The target was a putative pre-16S rRNA nuclease from bacteria. Its site comprised one face of a helix, the neighbouring strands and their connecting loops, and the binder was a 112-residue nanobody. All structures and binding effects described here were computed, not measured.

Target sequence: MSVETERTYLGIDYGSRRIGVAKSDPTGLIASALTTLEVRSWRQAIGRLRELIAEYAPRGVVVGYPLHASGEPSAKCEEVEHFIGKLSEVYDGPVYRMDERYSSEEAQQVIHAHGKKAGRDKKRIDRLAAVIILQRFLDERRQS

Starting nanobody: EVQLVESGGGLVQAGGSLRLSCVASGITLSGLWLAWYRQPPGNERDWVATIQNGHTVYADSVKGRFTVSRDNAKNTLYLQMNSLEPEDTATYYCWDSNNGIWGQGTLVTVSS

Structure prediction before any mutation:
């Protein structure tokens, strides 16, 4: 089976302390949680991302973009832009920005709906936020 | 077939101004996420500014001095650089991250 026909994407919820990572299935339809990276240094975080990119050979990387509710860029958008710049040094494929204005809140609502065990698991919240970001991207591509 | 071509670089004295252009062919810039990056001689590539529609984001080092804009009729991205400093010396690139397309770069040299 040719890797060139696969539609695997990676989804990223960037944070200064932790980066949530999601991946799509090879057909590019369903996003699922992959891992949470703890950020101690840019070099370490990018190195781990390089490993994931080599493993999954994504067709694109989708990064959450923390716009204000008004639609204006927030101060965190600058941090995301710096991250995207560093990502481009280890990934030469497409990088997409996805509106994440409500992704963390939505992730917490999903956790609360499934019960009491997940309440304070920040790494799980980060992974679910990445899934929500990636799933929205995949859904929008199908509607196009 | 998709190309981004930067121009407008050159030698300028500190305190001076330049306007860079990035002309696109084979692709329409309207609606895309577009960015300017720069690479100082012997150094890593740094992010400068990003624009999508009317929203812009700037690196701290250029805020208040640089302005990114777009002319959809000319399919051209601009970077207006004012109050240039020697530290702004670099090759400047435009980038369409959605398609993974970089321009060839245009050199800006700021002398003290």
């Amino acid at each position: 089976m040719s890797v060139e026909t696969e539609r695997t994407y990676l989804g990223i919820d960037y944070g200064s302390r932790r980066i949530g990572v999601a991946k799509s299935d090879p057909t590019g339809l369903i996003a699922s949680a992959l891992t949470t990276l703890e950020v101690r240094s840019w070099r370490q975080a990018i190195g781990r991302l390089r490993e994931l990119i080599a493993e999954y050979a994504p067709r694109g990387v989708v990064v959450g973009y923390p716009l204000h509710a008004s639609g204006e860029p927030s101060a965190k958008c600058e941090e995301v832009e710096h991250f995207i710049g560093k990502l481009s040094e280890v990934y030469d494929g497409p990088v997409y920005r996805m509106d994440e204005r409500y992704s963390s809140e939505e992730a917490q609502q999903v956790i609360h709906a499934h019960g009491k065990k997940a309440g304070r698991d920040k790494k799980r919240i980060d992974r679910l936020a990445a899934v929500i970001i990636l799933q929205r991207f995949l859904d929008e591509r199908r509607q196009s | 077939e998709v190309q981004l071509v930067e121009s407008g670089g050159g030698l300028v004295q500190a305190g001076g101004s330049l306007r860079l252009s990035c002309v696109a062919s084979g692709i329409t810039l309207s609606g895309l996420w577009l960015a300017w990056y720069r690479q100082p001689p012997g150094n890593e590539r740094d992010w400068v500014a990003t624009i999508q529609n009317g929203h812009t984001v700037y690196a701290d080092s250029v805020k208040g001095r640089f302005t990114v804009s777009r002319d959809n009729a000319k399919n051209t991205l601009y970077l207006q650089m004012n109050s240039l400093e020697p530290e702004d010396t670099a090759t400047y690139y435009c980038w369409d991250s959605n398609n993974g397309i970089w321009g060839q770069g245009t050199l800006v040299t700021v002398s003290s």

Numbering is sequential along each chain, without an antibody scheme. At the outset, the binder's framework residues Y37, E44 and W47 lay against the target helix, while its CDR3 loop paired backbone to backbone with target V95.

## Step 1: Y58N+S97G

Binder Y58 in CDR2 grazed target E78, while S97 in CDR3 hydrogen-bonded to target V95 and R97. In the model, Y58N+S97G rendered the binder far less sticky toward the target. No reliable pose emerged. Glycine may have made CDR3 too flexible, though neither change was tested alone.

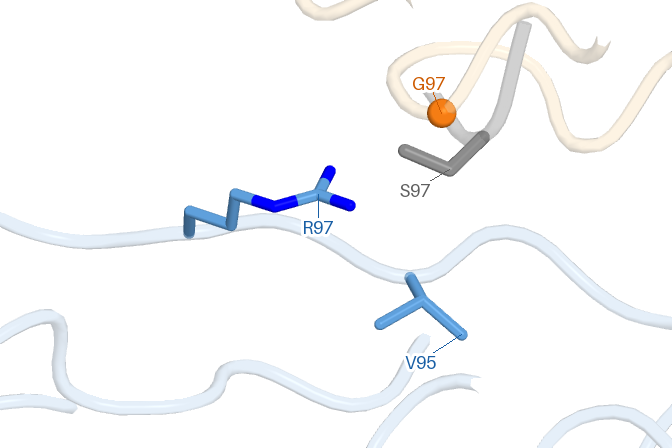
S97G laid onto the earlier pose near target V95 and R97, with the old side chain gray, the new orange and target residues blue. Here and below, any dashes link polar atoms that lie close in one sampled model; the text goes by what most predictions agree on, which may be fewer bonds.

## Step 2: Q52W+H55Y

In the starting design's CDR2, Q52 had no lasting contact and H55 only brushed target G71. According to the model, Q52W+H55Y likely enhanced binding. W52 packed against target Y65, L67 and P73, and Y55 against target G71, E72 and P73. The larger rings probably buried surface that had been left exposed. This became the best design so far.

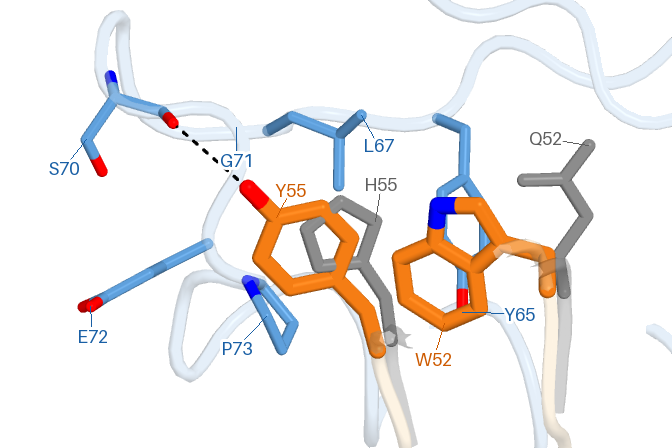
Q52W+H55Y beside target Y65, L67, G71, E72 and P73.

## Step 3: Y55F+S97A

Binder Y55 rested on the target loop from G71 to P73, and S97 bonded to target V95 and R97. With Y55F+S97A, binding was predicted to be much poorer. The variant could not be placed with confidence. Each change removed a hydroxyl, but which loss mattered was unclear.

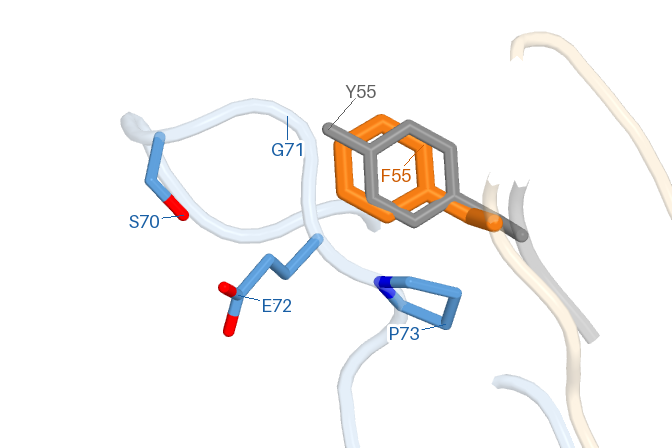
Y55F beside target S70, G71, E72 and P73.

## Step 4: W52I+Y55N

Binder W52 and Y55 together covered target Y65, L67 and G71 to P73. The predicted grip of the W52I+Y55N variant loosened sharply. It had no dependable pose, plausibly because two smaller side chains could not replace the broad aromatic surfaces.

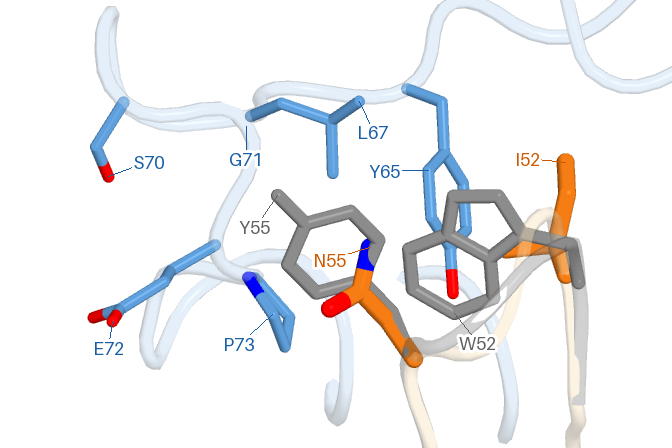
W52I+Y55N laid onto the earlier pose near target Y65, L67 and P73.

## Step 5: V57L+N98M

Binder V57 touched target P73 and E78, while N98 lay against target Y96 and made a backbone hydrogen bond with it. As modelled, V57L+N98M left the binder much less sticky. L57 additionally reached target C77, but the new methionine only skimmed target P94 to Y96, and binder W52 lost target Y65. These losses probably outweighed the gain.

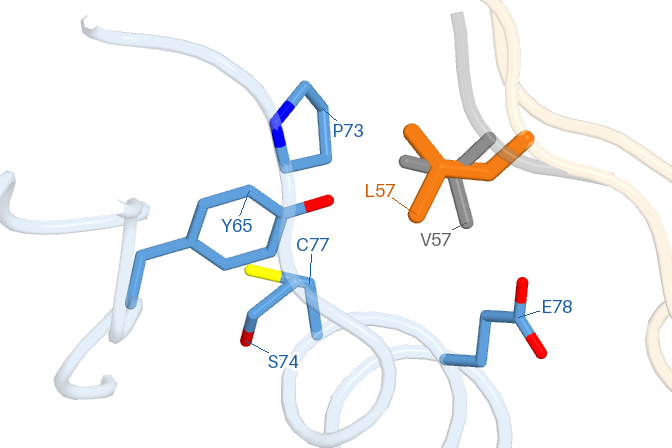
V57L among target Y65, P73, C77 and E78.

## Step 6: W33Q+Y58R

Binder W33 in CDR1 packed against target Y65 and R97, and Y58 grazed target E78. The model indicated that W33Q+Y58R likely strengthened binding. Q33 lay against target Y96 and R97, hydrogen-bonding to the arginine's backbone and side chain, while R58 made no lasting contact. Binder T50 and W52 also reached target R97, and Y55 took over target L67 from W52.

An amide can both donate and accept hydrogen bonds, which may have suited this strand, although R58 could also have helped through its charge. The pair was carried forward into the best design so far.

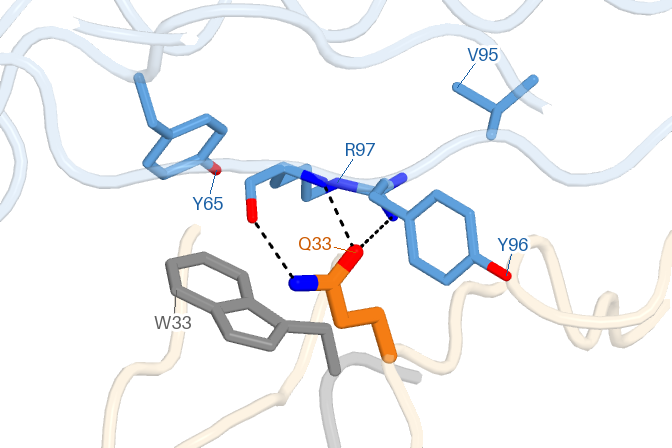
W33Q beside target Y65, V95, Y96 and R97.

## Step 7: T56V+V57R

Binder T56 brushed target P73, and V57 sat against target Y65 and P73. With T56V+V57R, binding was expected to be far poorer. V56 made no steady contact, and R57 kept only the proline. A long, charged side chain perhaps fitted this nonpolar patch badly.

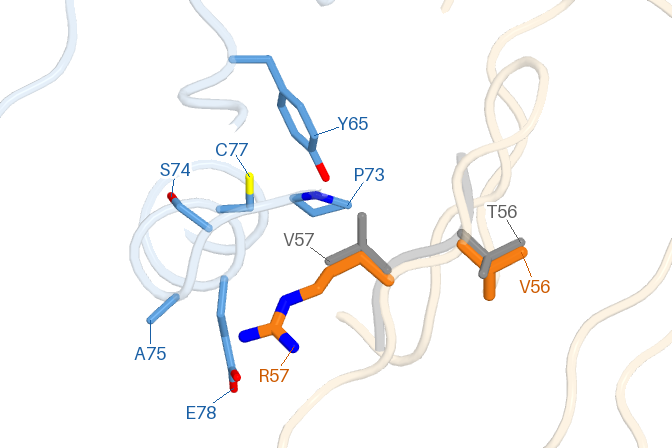
T56V+V57R near target Y65, P73 and E78.

## Step 8: Q33W+W52N

Binder Q33 hydrogen-bonded to target R97, and W52 covered target Y65 and R97. The computed grip of the Q33W+W52N variant loosened. W33 regained its earlier packing without glutamine's bonds, and N52 had no steady partner. Binder T50 also lost target R97, and N98 its bond to target V95, suggesting a wider disturbance along the strand.

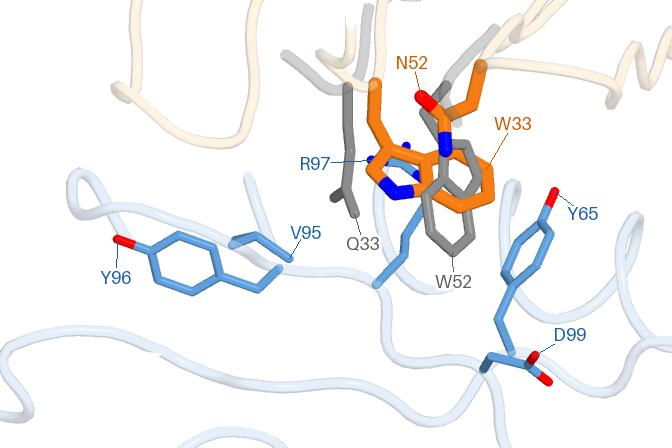
Q33W+W52N near target Y65, Y96 and R97.

## Step 9: T50V+S97P

Binder T50 hydrogen-bonded to target E81, and S97 to target V95 and R97. In the prediction, T50V+S97P made the binder less sticky. Packing and the backbone pairing survived, and binder D46 gained a bond to target H82. The hydrogen bonds of both hydroxyls were gone, however, and leaving target E81 without its donor may have been costly.

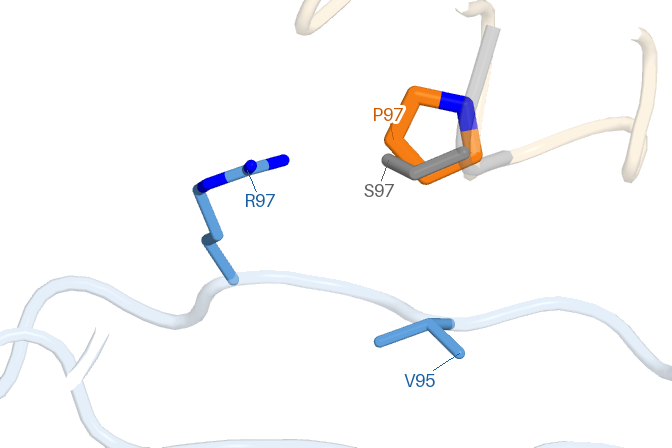
S97P beside target V95 and R97.

## Step 10: Q33I+Y55T

Binder Q33 engaged target Y96 and R97, and Y55 leaned on target L67. By the model's account, Q33I+Y55T likely diminished binding greatly. No trustworthy pose was found. Isoleucine's lack of polar groups and threonine's short reach were both possible causes.

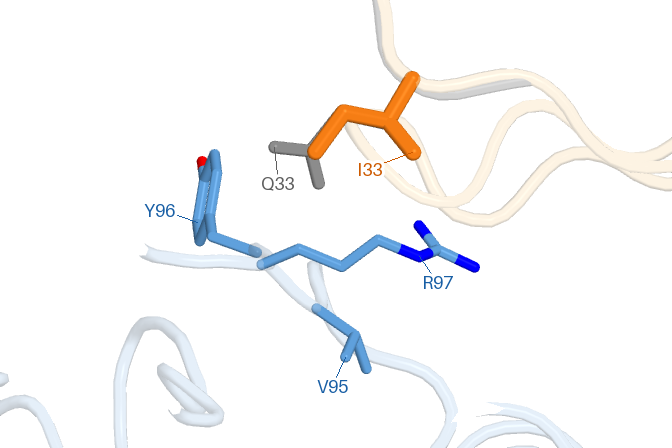
Q33I laid onto the earlier pose near target V95, Y96 and R97.

## Step 11: Q33A+W52M

Binder Q33 and W52 both held target R97, with W52 also on target Y65. With Q33A+W52M, predicted binding was much poorer. M52 kept both partners and A33 still touched the arginine, but glutamine's hydrogen bonds vanished, as did binder T50's contact with it. Merely touching these residues was apparently insufficient.

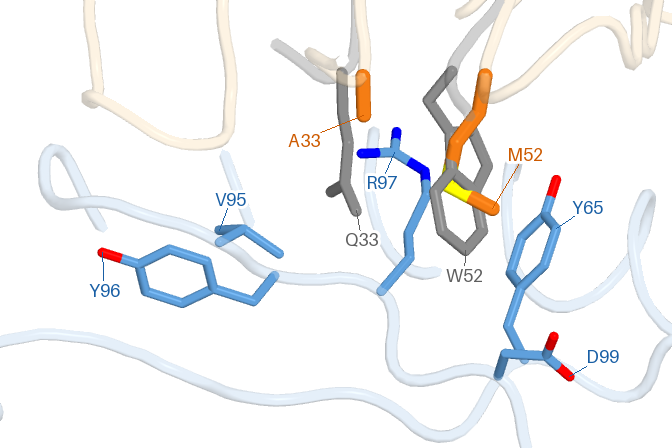
Q33A+W52M near target Y65, Y96 and R97.

## Step 12: Y55W+G100D

Binder Y55 rested on target L67, and G100 in CDR3 lay just within reach of target D92. The modelled grip of the Y55W+G100D variant slackened greatly, with no reliable pose. Aspartate may have repelled target D92, or tryptophan may have been too bulky.

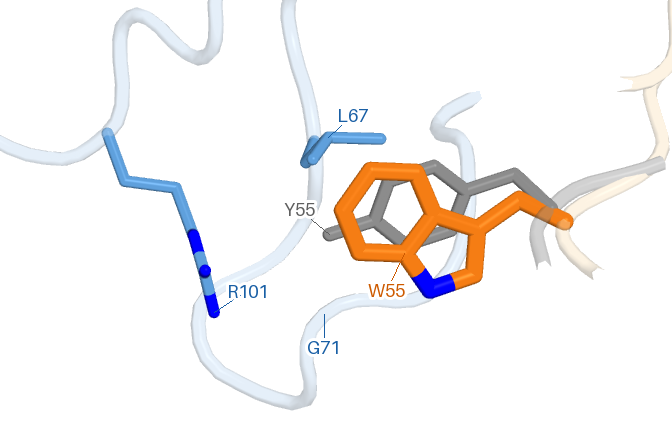
Y55W laid onto the earlier pose near target L67, G71 and R101.

## Step 13: Q33W+W52R

Binder Q33 bonded to target R97, while W52 spanned that residue and target Y65. The calculation suggested that Q33W+W52R likely diminished binding. W33 packed without hydrogen bonds, R52 found no steady partner, and binder T50 and N98 suffered the same losses as in step 8. A positive charge was perhaps unwelcome beside target R97.

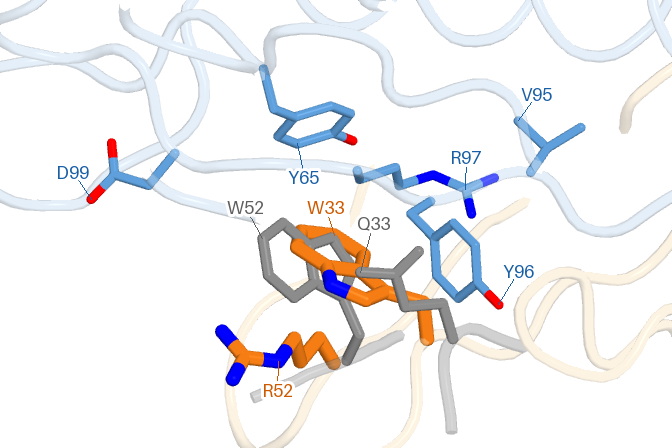
Q33W+W52R near target Y65, R97 and D99.

## Step 14: A35G+S97A

Binder A35 in CDR1 scarcely reached target R97, while S97 bonded to it and to target V95. With A35G+S97A, binding was predicted to be comparable, and the step 6 design was retained. G35 had no lasting contact, and A97 kept only the backbone pairing with target V95. That pairing may have mattered more than the serine hydroxyl, unless G35 compensated.

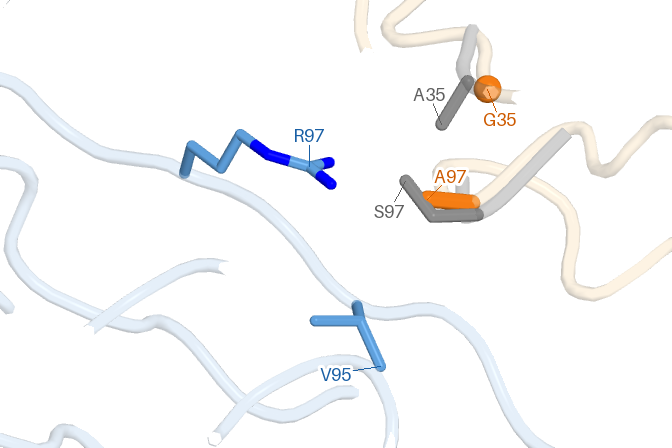
A35G+S97A near target V95 and R97.

## Step 15: Q33W+W52Y

Binder Q33 lay on target Y96 and R97, and W52 on target Y65 and R97. The predicted grip of the Q33W+W52Y variant loosened markedly. W33 packed as before, but Y52 made no steady contact. The losses at binder T50 and N98 recurred, and Y55 left target L67. Alongside W33, at least, a smaller aromatic ring seemed no substitute for W52.

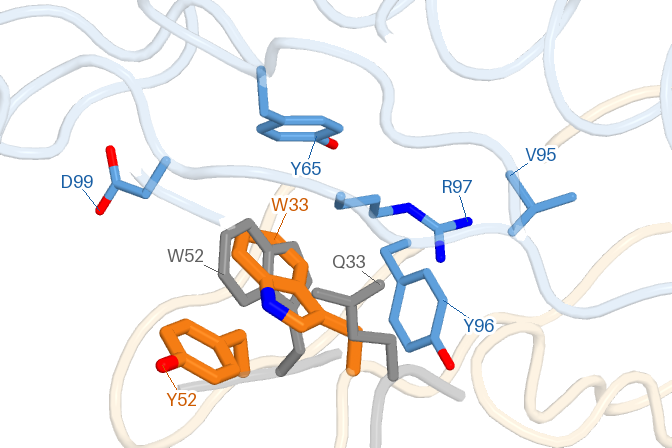
Q33W+W52Y near target Y65, Y96 and R97.

## Step 16: A59N+S97M

Binder A59 grazed target E78, and S97 bonded to target V95 and R97. In the model, A59N+S97M rendered the binder far less sticky. N59 remained peripheral, while M97 kept the backbone pairing and touched target I84 and V95 to R97. Binder T50 even gained a bond to target R97. Although serine's side-chain bonds were lost, the contacts did not explain so large a decline.

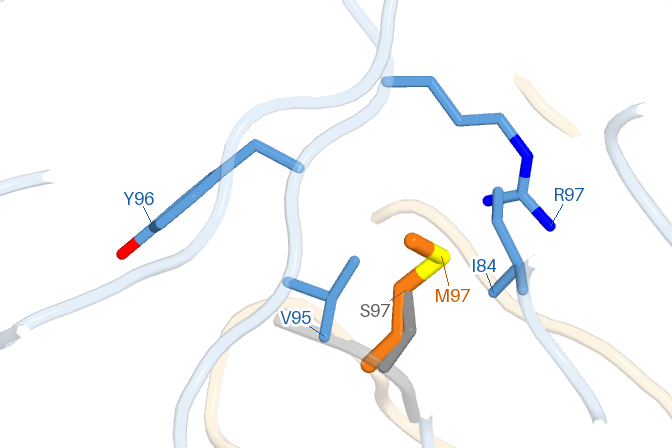
S97M among target I84, V95, Y96 and R97.

## Step 17: T56V+G100H

Binder T56 and G100 only brushed target P73 and D92, respectively. According to the model, T56V+G100H likely enhanced binding, and both changes were kept. V56 stayed marginal, whereas H100 packed against target S88, D92 and G93 and hydrogen-bonded to the target backbone at Y91 and G93. This new hold on the loop offered a plausible reason, though neither change was isolated.

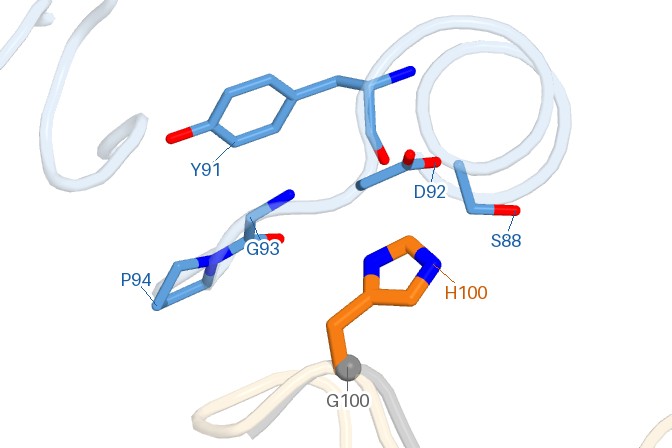
G100H among target S88, Y91, D92, G93 and P94.

## The resulting design

The best design overall came from step 17 and carried W33Q+Q52W+H55Y+T56V+Y58R+G100H. It was predicted to bind far better than the start, with a confidently modelled interface.

Final nanobody: EVQLVESGGGLVQAGGSLRLSCVASGITLSGLQLAWYRQPPGNERDWVATIWNGYVVRADSVKGRFTVSRDNAKNTLYLQMNSLEPEDTATYYCWDSNNHIWGQGTLVTVSS

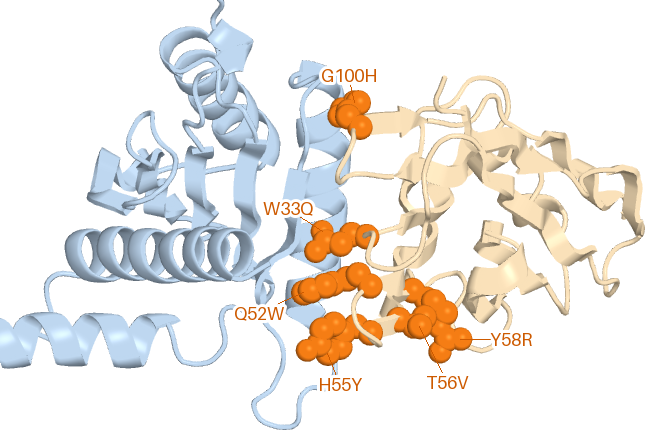
The final complex, with the target pale blue, the binder pale orange and side chains that differ from the start as orange spheres.

## What the target wants

The predictions favored a binder that met the target strand from V95 to R97 with hydrogen bonds and flanked it with packing. On the binder, that meant glutamine at 33, a small residue preserving backbone pairing at 97, and asparagine at 98. Binder W52, Y55 and V57 supplied aromatic and nonpolar cover for target Y65, L67 and P73, while H100 offered a polar ring to the target loop around G93.

Along the target helix, binder T50 bonded to E81, and the unchanged Y37, W47 and W95 provided packing. Binder E44 formed a salt bridge with target K86.

The predictions disfavored variants that gave up binder Q33 or W52, replaced Y55, lengthened V57, put glycine, proline or methionine at 97, or set an acid beside target D92. Because changes always came in pairs, these preferences are firmer for the combinations than for any single residue.